# Shaping a minibinder against a Colwellia ribosomal subunit interface protein

The target was the ribosomal subunit interface protein from Colwellia.

Target sequence: MMVTTTFRHKTQDYQLKSYVNKIVENLTFYTDLINCIQVTFETDSCRKGNAKYGCHISIHLLGKKNIDIKVISNYARDAFDLAFNQLSNRLKNSVRHKKIADHS

Starting binder sequence: MESPLEKFERFVERLLRTASPRTREELERIYAKFKAKGPSFSEPEMQAVILAMLIVLALLEEEN

Modelled complex:
Amino acid sequence: MMVTTTFRHKTQDYQLKSYVNKIVENLTFYTDLINCIQVTFETDSCRKGNAKYGCHISIHLLGKKNIDIKVISNYARDAFDLAFNQLSNRLKNSVRHKKIADHS
Amino acid sequence: MESPLEKFERFVERLLRTASPRTREELERIYAKFKAKGPSFSEPEMQAVILAMLIVLALLEEEN
Repeated sequence: MMVTTTFRHKTQDYQLKSYVNKIVENLTFYTDLINCIQVTFETDSCRKGNAKYGCHISIHLLGKKNIDIKVISNYARDAFDLAFNQLSNRLKNSVRHKKIADHS
Repeated sequence: MESPLEKFERFVERLLRTASPRTREELERIYAKFKAKGPSFSEPEMQAVILAMLIVLALLEEEN
């Protein structure tokens, strides 16, 4: 199982890295069904000083099932929190579709 | 008036109840790890447990 957190064009955001690593480590502690999880941060704008932050969570599950979530926000931690929440929602919807089938 | 922990526990119980017996074994293993970590539970840890359980359901129930 591989876990990476990457900061493109960022300097010294150790609090964010620690926060993300803690959350990802909690997830990998609870399940062995993840082949790889990659969290990538980047700055999306270099004009006007109105930097926006992108967060890309790429999760590769066993059985070659992959989920990719990208979120842009004014703050990098918000982008991660939103992306992580969208990952959960994606999985909740997937579980519901399988259980509902053609019921309604 | 339901606390975040109470909401989490209700959601976990629902996942356990709806899972096949094989999948339920795996979910129960995850829940046991969560409980063993300590008496104080944070919302980020509860979110990680839920996500781990959803991954198990998405993969093991799909393969069945």

All structures and binding outcomes described here were computed rather than measured.

## Around target Y30 and along the binder's third helix

The first mutant carried the binder replacements F34I and K37E, and its predicted binding was reduced. In the starting design, F34 lay against target Y30, while K37 touched target F29 and hydrogen-bonded to N26. The mutant could not be placed reliably on the target, so its contacts offered no explanation.

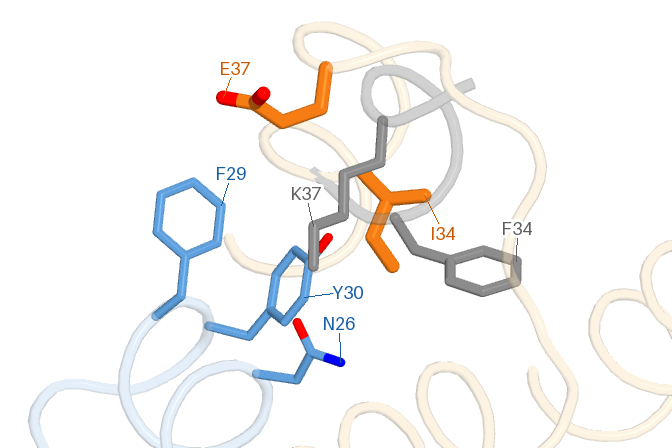
Binder F34I and K37E near target N26, F29 and Y30, with old side chains in gray, new ones in orange and target residues in blue. Dashes in these pictures mark polar contacts in a single prediction; the text goes by what most predictions agree on, which may be fewer bonds.

F34L with V49R also came out behind the starting design in the prediction. Both original residues had rested on target Y30, and again the modelled complex was too uncertain to interpret. Losing an aromatic partner for that ring, or introducing a long charged neighbor, could have been responsible.

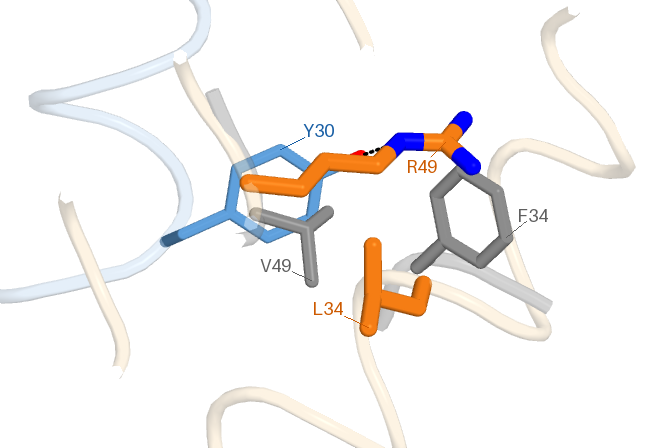
Binder F34L and V49R beside target Y30.

With L51M and A58I, predicted binding was greatly improved. M51 kept the leucine's target partners: L27, F84, L87, S88 and L91. A58 had offered only a backbone hydrogen bond to target K98, whereas I58 reached target K65, L91, S94 and V95. Covering more nonpolar surface probably helped, although neither replacement was tested alone. This mutant became the template, the best design so far, on which new mutants were built and against which they were judged.

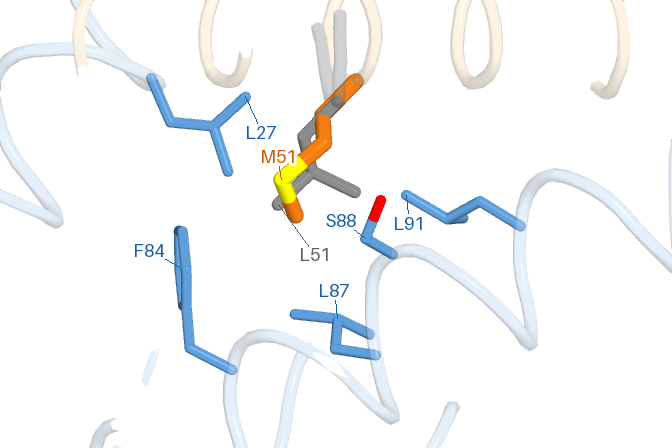
Binder L51M among target L27, F84, L87, S88 and L91.

The pairing of K33E and V49T was predicted to be damaging. K33, on the second helix, had leaned on target F29 and Y30 and hydrogen-bonded to the F29 backbone. Glutamate cannot donate that bond and retained only the Y30 contact, while the more polar T49 scarcely reached the ring that valine had covered.

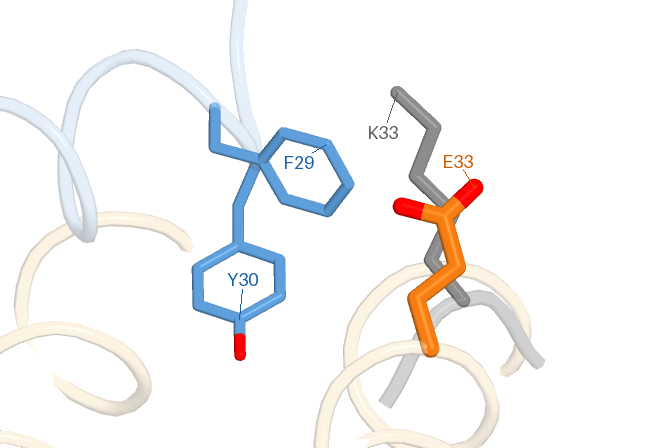
Binder K33E next to target F29 and Y30.

L59M and E62F left predicted binding essentially unchanged and were not kept. M59 met the same target residues as leucine: L33, L61, L62 and K65. F62 exchanged a salt bridge to target K65 for contact with V95 and K98, suggesting that the bridge was either dispensable or compensated for.

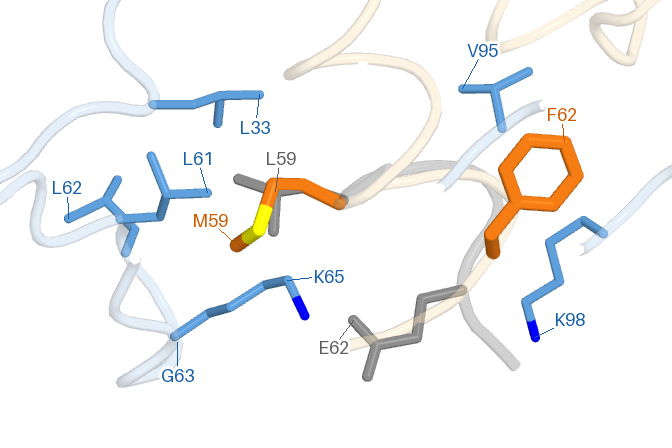
Binder L59M and E62F with target L33, L61, L62, K65, V95 and K98.

A mutant combining K33A and E45P was predicted to bind worse. A33 touched target Y30 but lost the lysine's hold on F29. Binder E45 had lain against target Y30 and hydrogen-bonded to it, whereas proline merely grazed N26. Both replacements removed polar links from the same patch, a plausible cause of the decline.

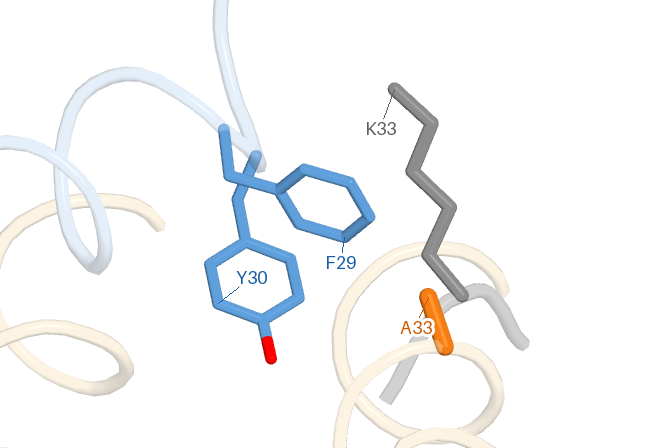
Binder K33A facing target F29 and Y30.

K33F together with E61V was predicted to be harmful. F33 contacted only target Y30, while V61 settled more closely against target K98 than glutamate had. Acidic, small and aromatic residues at binder position 33 had now all lost target F29, which pointed to a need for lysine's reach and hydrogen-bond donor, though each came with a second replacement.

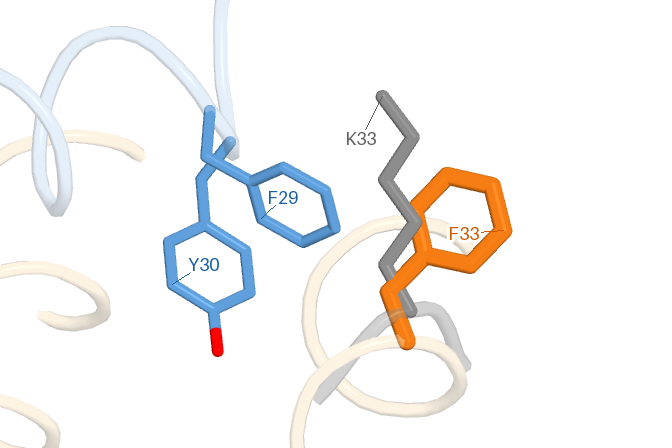
Binder K33F alongside target F29 and Y30.

## The hydrophobic center and its borders

Q47I and I55V came out far behind the template in the prediction. I47 stayed on target F84 but could not form glutamine's hydrogen bond to N85. V55 kept the target partners L33, I34, L61 and L91, although a shorter side chain may have filled the space between them less well. The contacts did not fully explain so large a drop.

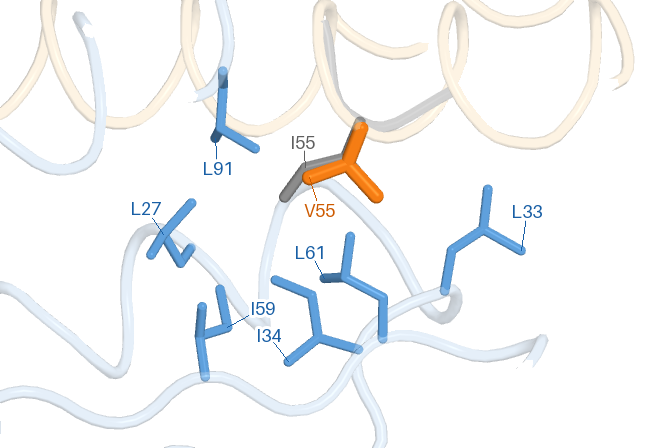
Binder I55V surrounded by target L27, L33, I34, I59, L61 and L91.

Predicted binding was reduced when K33E was paired with A48L. E33 again let go of target F29. A48 had sat against target N26 and Y30, while leucine touched N26, L27 and F84 and left Y30. Because K33E had already appeared in an unfavorable mutant, the leucine's own effect remained unclear.

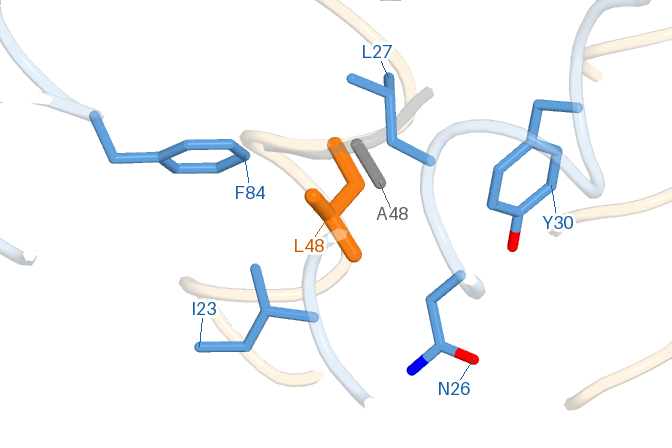
Binder A48L near target I23, N26, L27, Y30 and F84.

The combination of F11I and L57A was predicted to be very damaging. F11, on the first helix, had only brushed target K92, and I11 made no consistent contact. A57 largely gave up the leucine's contact with target V95, and binder L54 lost V95 too. Uncovering that nonpolar residue was a likely cost, though F11 may also have supported the binder's fold.

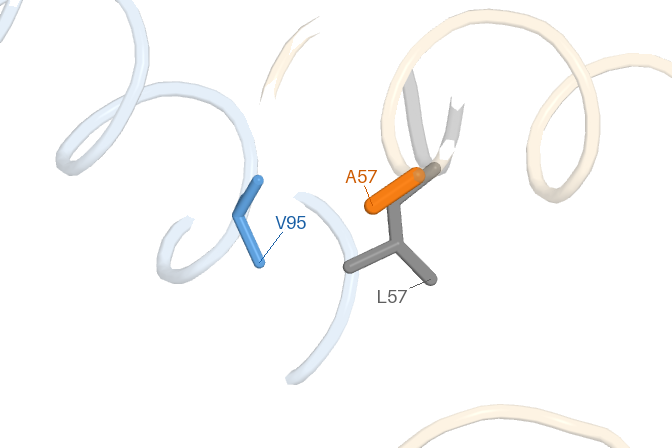
Binder L57A opposite target V95.

I30M with A48S came out behind in the prediction. Binder I30 had rested on target Y30, which methionine hardly reached. S48 kept target N26 but lost Y30, and binder A52 lost the ring as well. The nonpolar enclosure around this tyrosine appeared to have loosened.

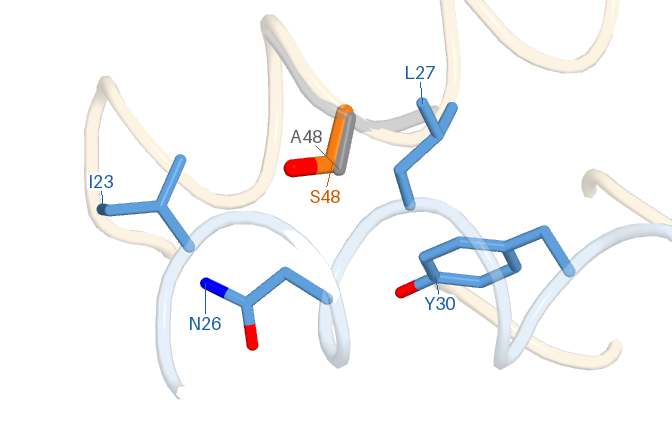
Binder A48S with target I23, N26, L27 and Y30.

The mutant bearing I30Y and A48Y was predicted to bind much worse. The binder's new tyrosine at position 30 touched target Y30 and T31 and hydrogen-bonded to D32, while Y48 spread over target I23, N26, L27, Y30 and F84. However, binder K33 and E45 both lost target Y30. The bulky rings may have displaced better-fitting neighbors, so a wider footprint need not mean a better interface.

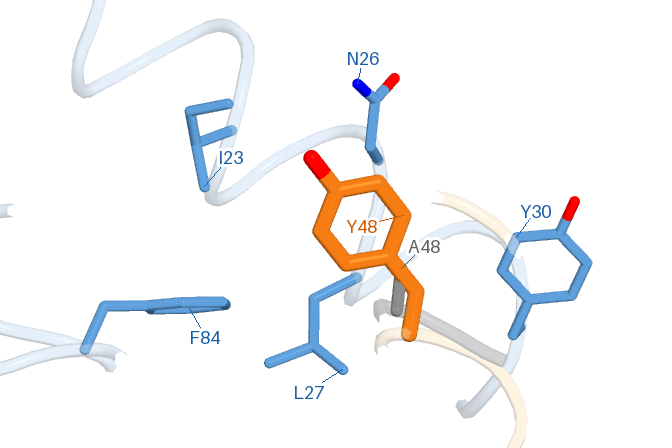
Binder A48Y amid target I23, N26, L27, Y30 and F84.

## The ends of the third helix and their neighbors

K37G and E62Q were predicted to be tolerated, with no clear gain, and the template stayed as it was. Glycine gave up the lysine's contact with target F29. Q62 replaced the salt bridge to target K65 with a hydrogen bond and also touched K98. Neither original charge seemed essential.

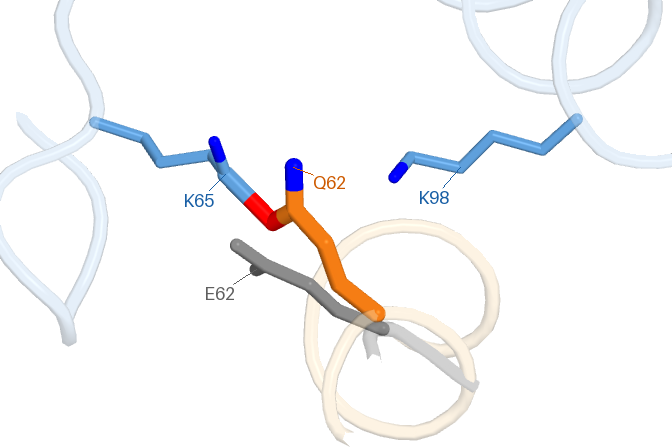
Binder E62Q beside target K65 and K98.

P44R and E62G came out ahead in the prediction. Proline had only skimmed target I23 and N26, but arginine lay along I23, hydrogen-bonded to Y19 and formed a salt bridge with D81. Its hydrocarbon stem and charged tip seemed well matched to this mixed surface. G62 lost the bridge to target K65, making R44 the likelier, though unproven, source of the gain. Both replacements entered the template.

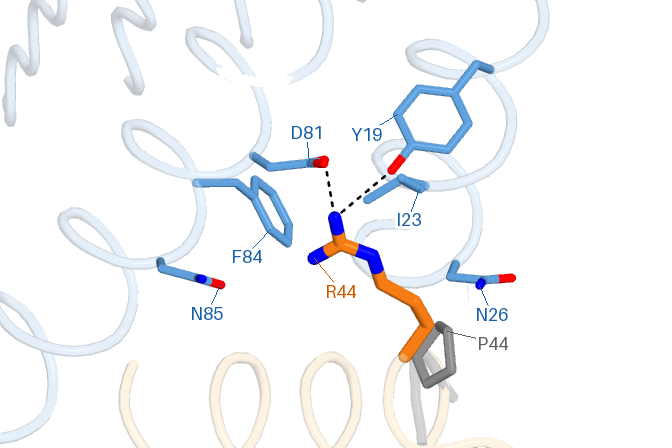
Binder P44R near target Y19, I23, N26, D81, F84 and N85.

Against this new template, K37R with E61D was predicted to be harmless but no better, and was set aside. R37 preserved the contact with target F29 and added a hydrogen bond to Y30. The shorter D61 lost glutamate's salt bridge to target K99. These effects may have cancelled, or both may have been small.

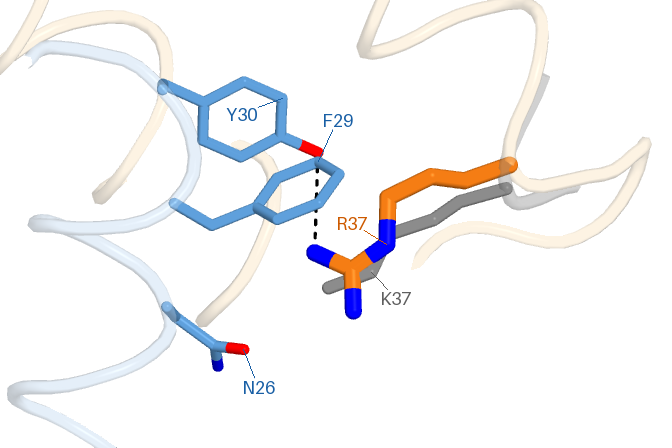
Binder K37R by target N26, F29 and Y30.

I30F and K37D sharply reduced predicted binding. F30 still touched target Y30, and D37 traded target F29 for a hydrogen bond to that tyrosine. Meanwhile, binder E45 lost its own bond to target Y30, and binder A48 and A52 lost contact with the ring. As with I30Y, an aromatic residue here may have disturbed the fit, though the acidic replacement could also have contributed.

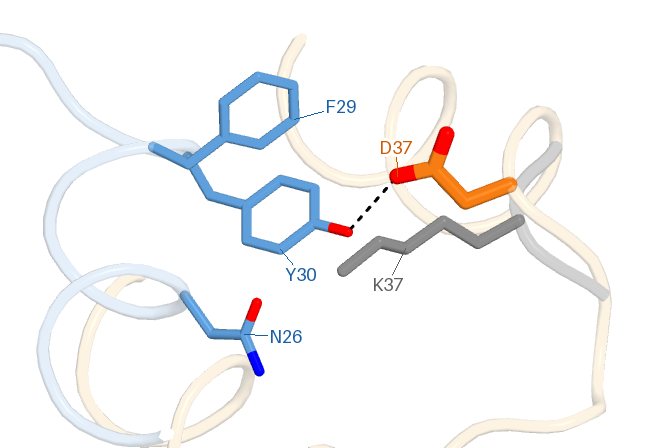
Binder K37D with target N26, F29 and Y30.

R44F plus A48V was predicted to be strongly harmful. F44 lay against target I23, D81 and F84 but could supply neither the hydrogen bond to Y19 nor the salt bridge to D81. V48 added target L27 and F84 to the alanine's contacts. The extra nonpolar contact apparently did not make up for arginine's polar bonds, and valine may have crowded its site.

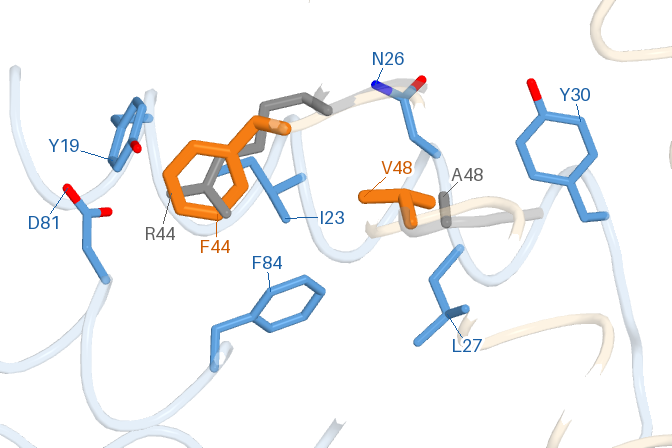
Binder R44F and A48V among target Y19, I23, N26, L27, Y30, D81 and F84.

With R44L and I58E, the binder fell far behind the template in the prediction. L44 touched target Y19 and I23 without arginine's polar bonds. E58 formed salt bridges to target K65 and K98 and a hydrogen bond to S94, but abandoned L91 and V95. Charge pairs must repay the cost of shedding water, so they may have been a poor substitute for isoleucine's hydrophobic cover.

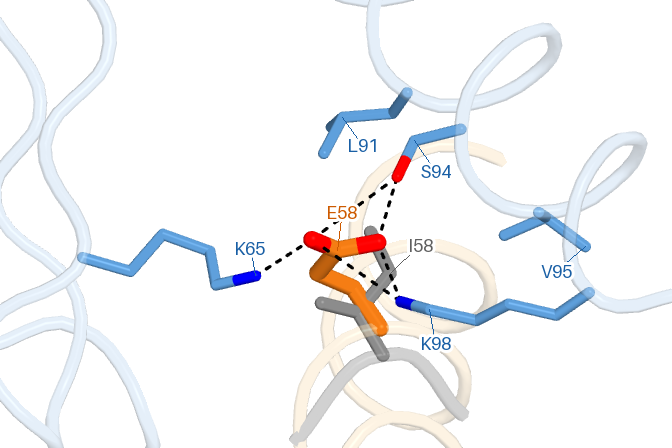
Binder I58E near target K65, L91, S94, V95 and K98.

T18I and L59V were predicted to be advantageous, and both were kept. T18 had made no lasting contact, whereas I18 rested against target K99. V59 retained only target L33, releasing L61, L62 and K65. Nearby, binder I55 gained target L27, binder I58 gained target K64, and binder L60 gained target L33. The benefit could have come from the new first-helix contact, a resettling of the third helix, or both.

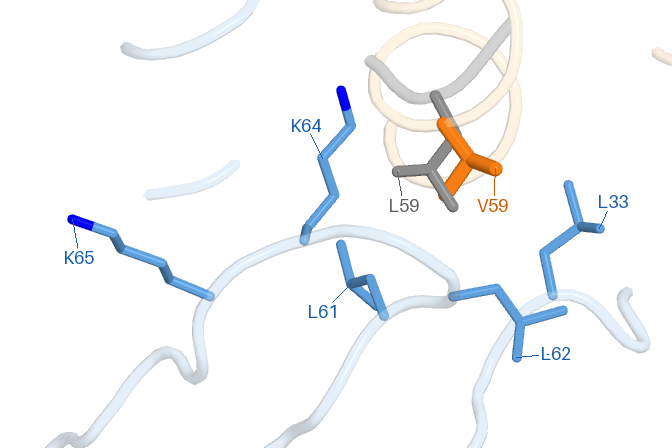
Binder L59V beside target L33, L61, L62, K64 and K65.

## The whole interface

The best design carried T18I, P44R, L51M, A58I, L59V and E62G. It was predicted to bind far better than the starting design, and its interface was modelled with confidence.

Final binder sequence: MESPLEKFERFVERLLRIASPRTREELERIYAKFKAKGPSFSEREMQAVIMAMLIVLIVLEGEN

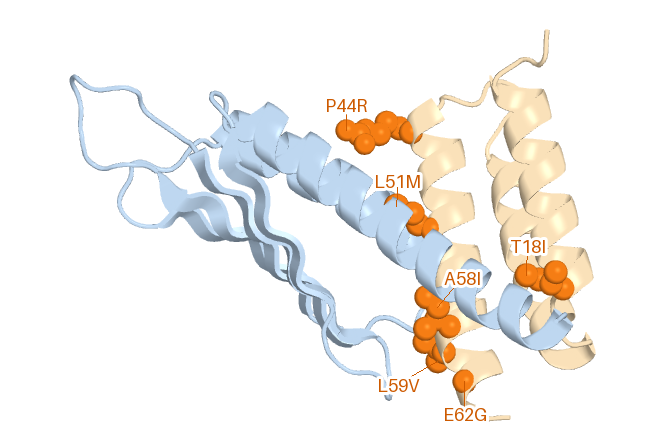
The final complex, with the target in pale blue, the binder in pale orange and side chains that differ from the start as orange spheres.

The predictions favored a hydrophobic face on the binder's third helix, with M51, L54, I55, L57 and I58 covering the target surface around L27, F84, L91 and V95. Mutants that shortened position 55 or 57, or put a charge at 58, fared much worse. Because replacements always came in pairs, these preferences for single positions remain inferences.

Around target Y30, the favored arrangement was a close fit of binder I30, F34 and V49 with the small A48 and A52. Polar residues were favored where they had specific partners: binder K33 with the target F29 backbone, E45 with target Y30, Q47 with target N85, and R44 with target Y19 and D81. Binder position 62 was permissive, 59 accepted several aliphatic side chains, and isoleucine suited 18.

The predictions argued against aromatic residues at binder position 30, aliphatic ones at 34, acidic ones at 37 and anything larger than alanine at 48. They also disfavored trading the hydrogen-bonding side chains at 33, 44, 45 and 47 for nonpolar ones.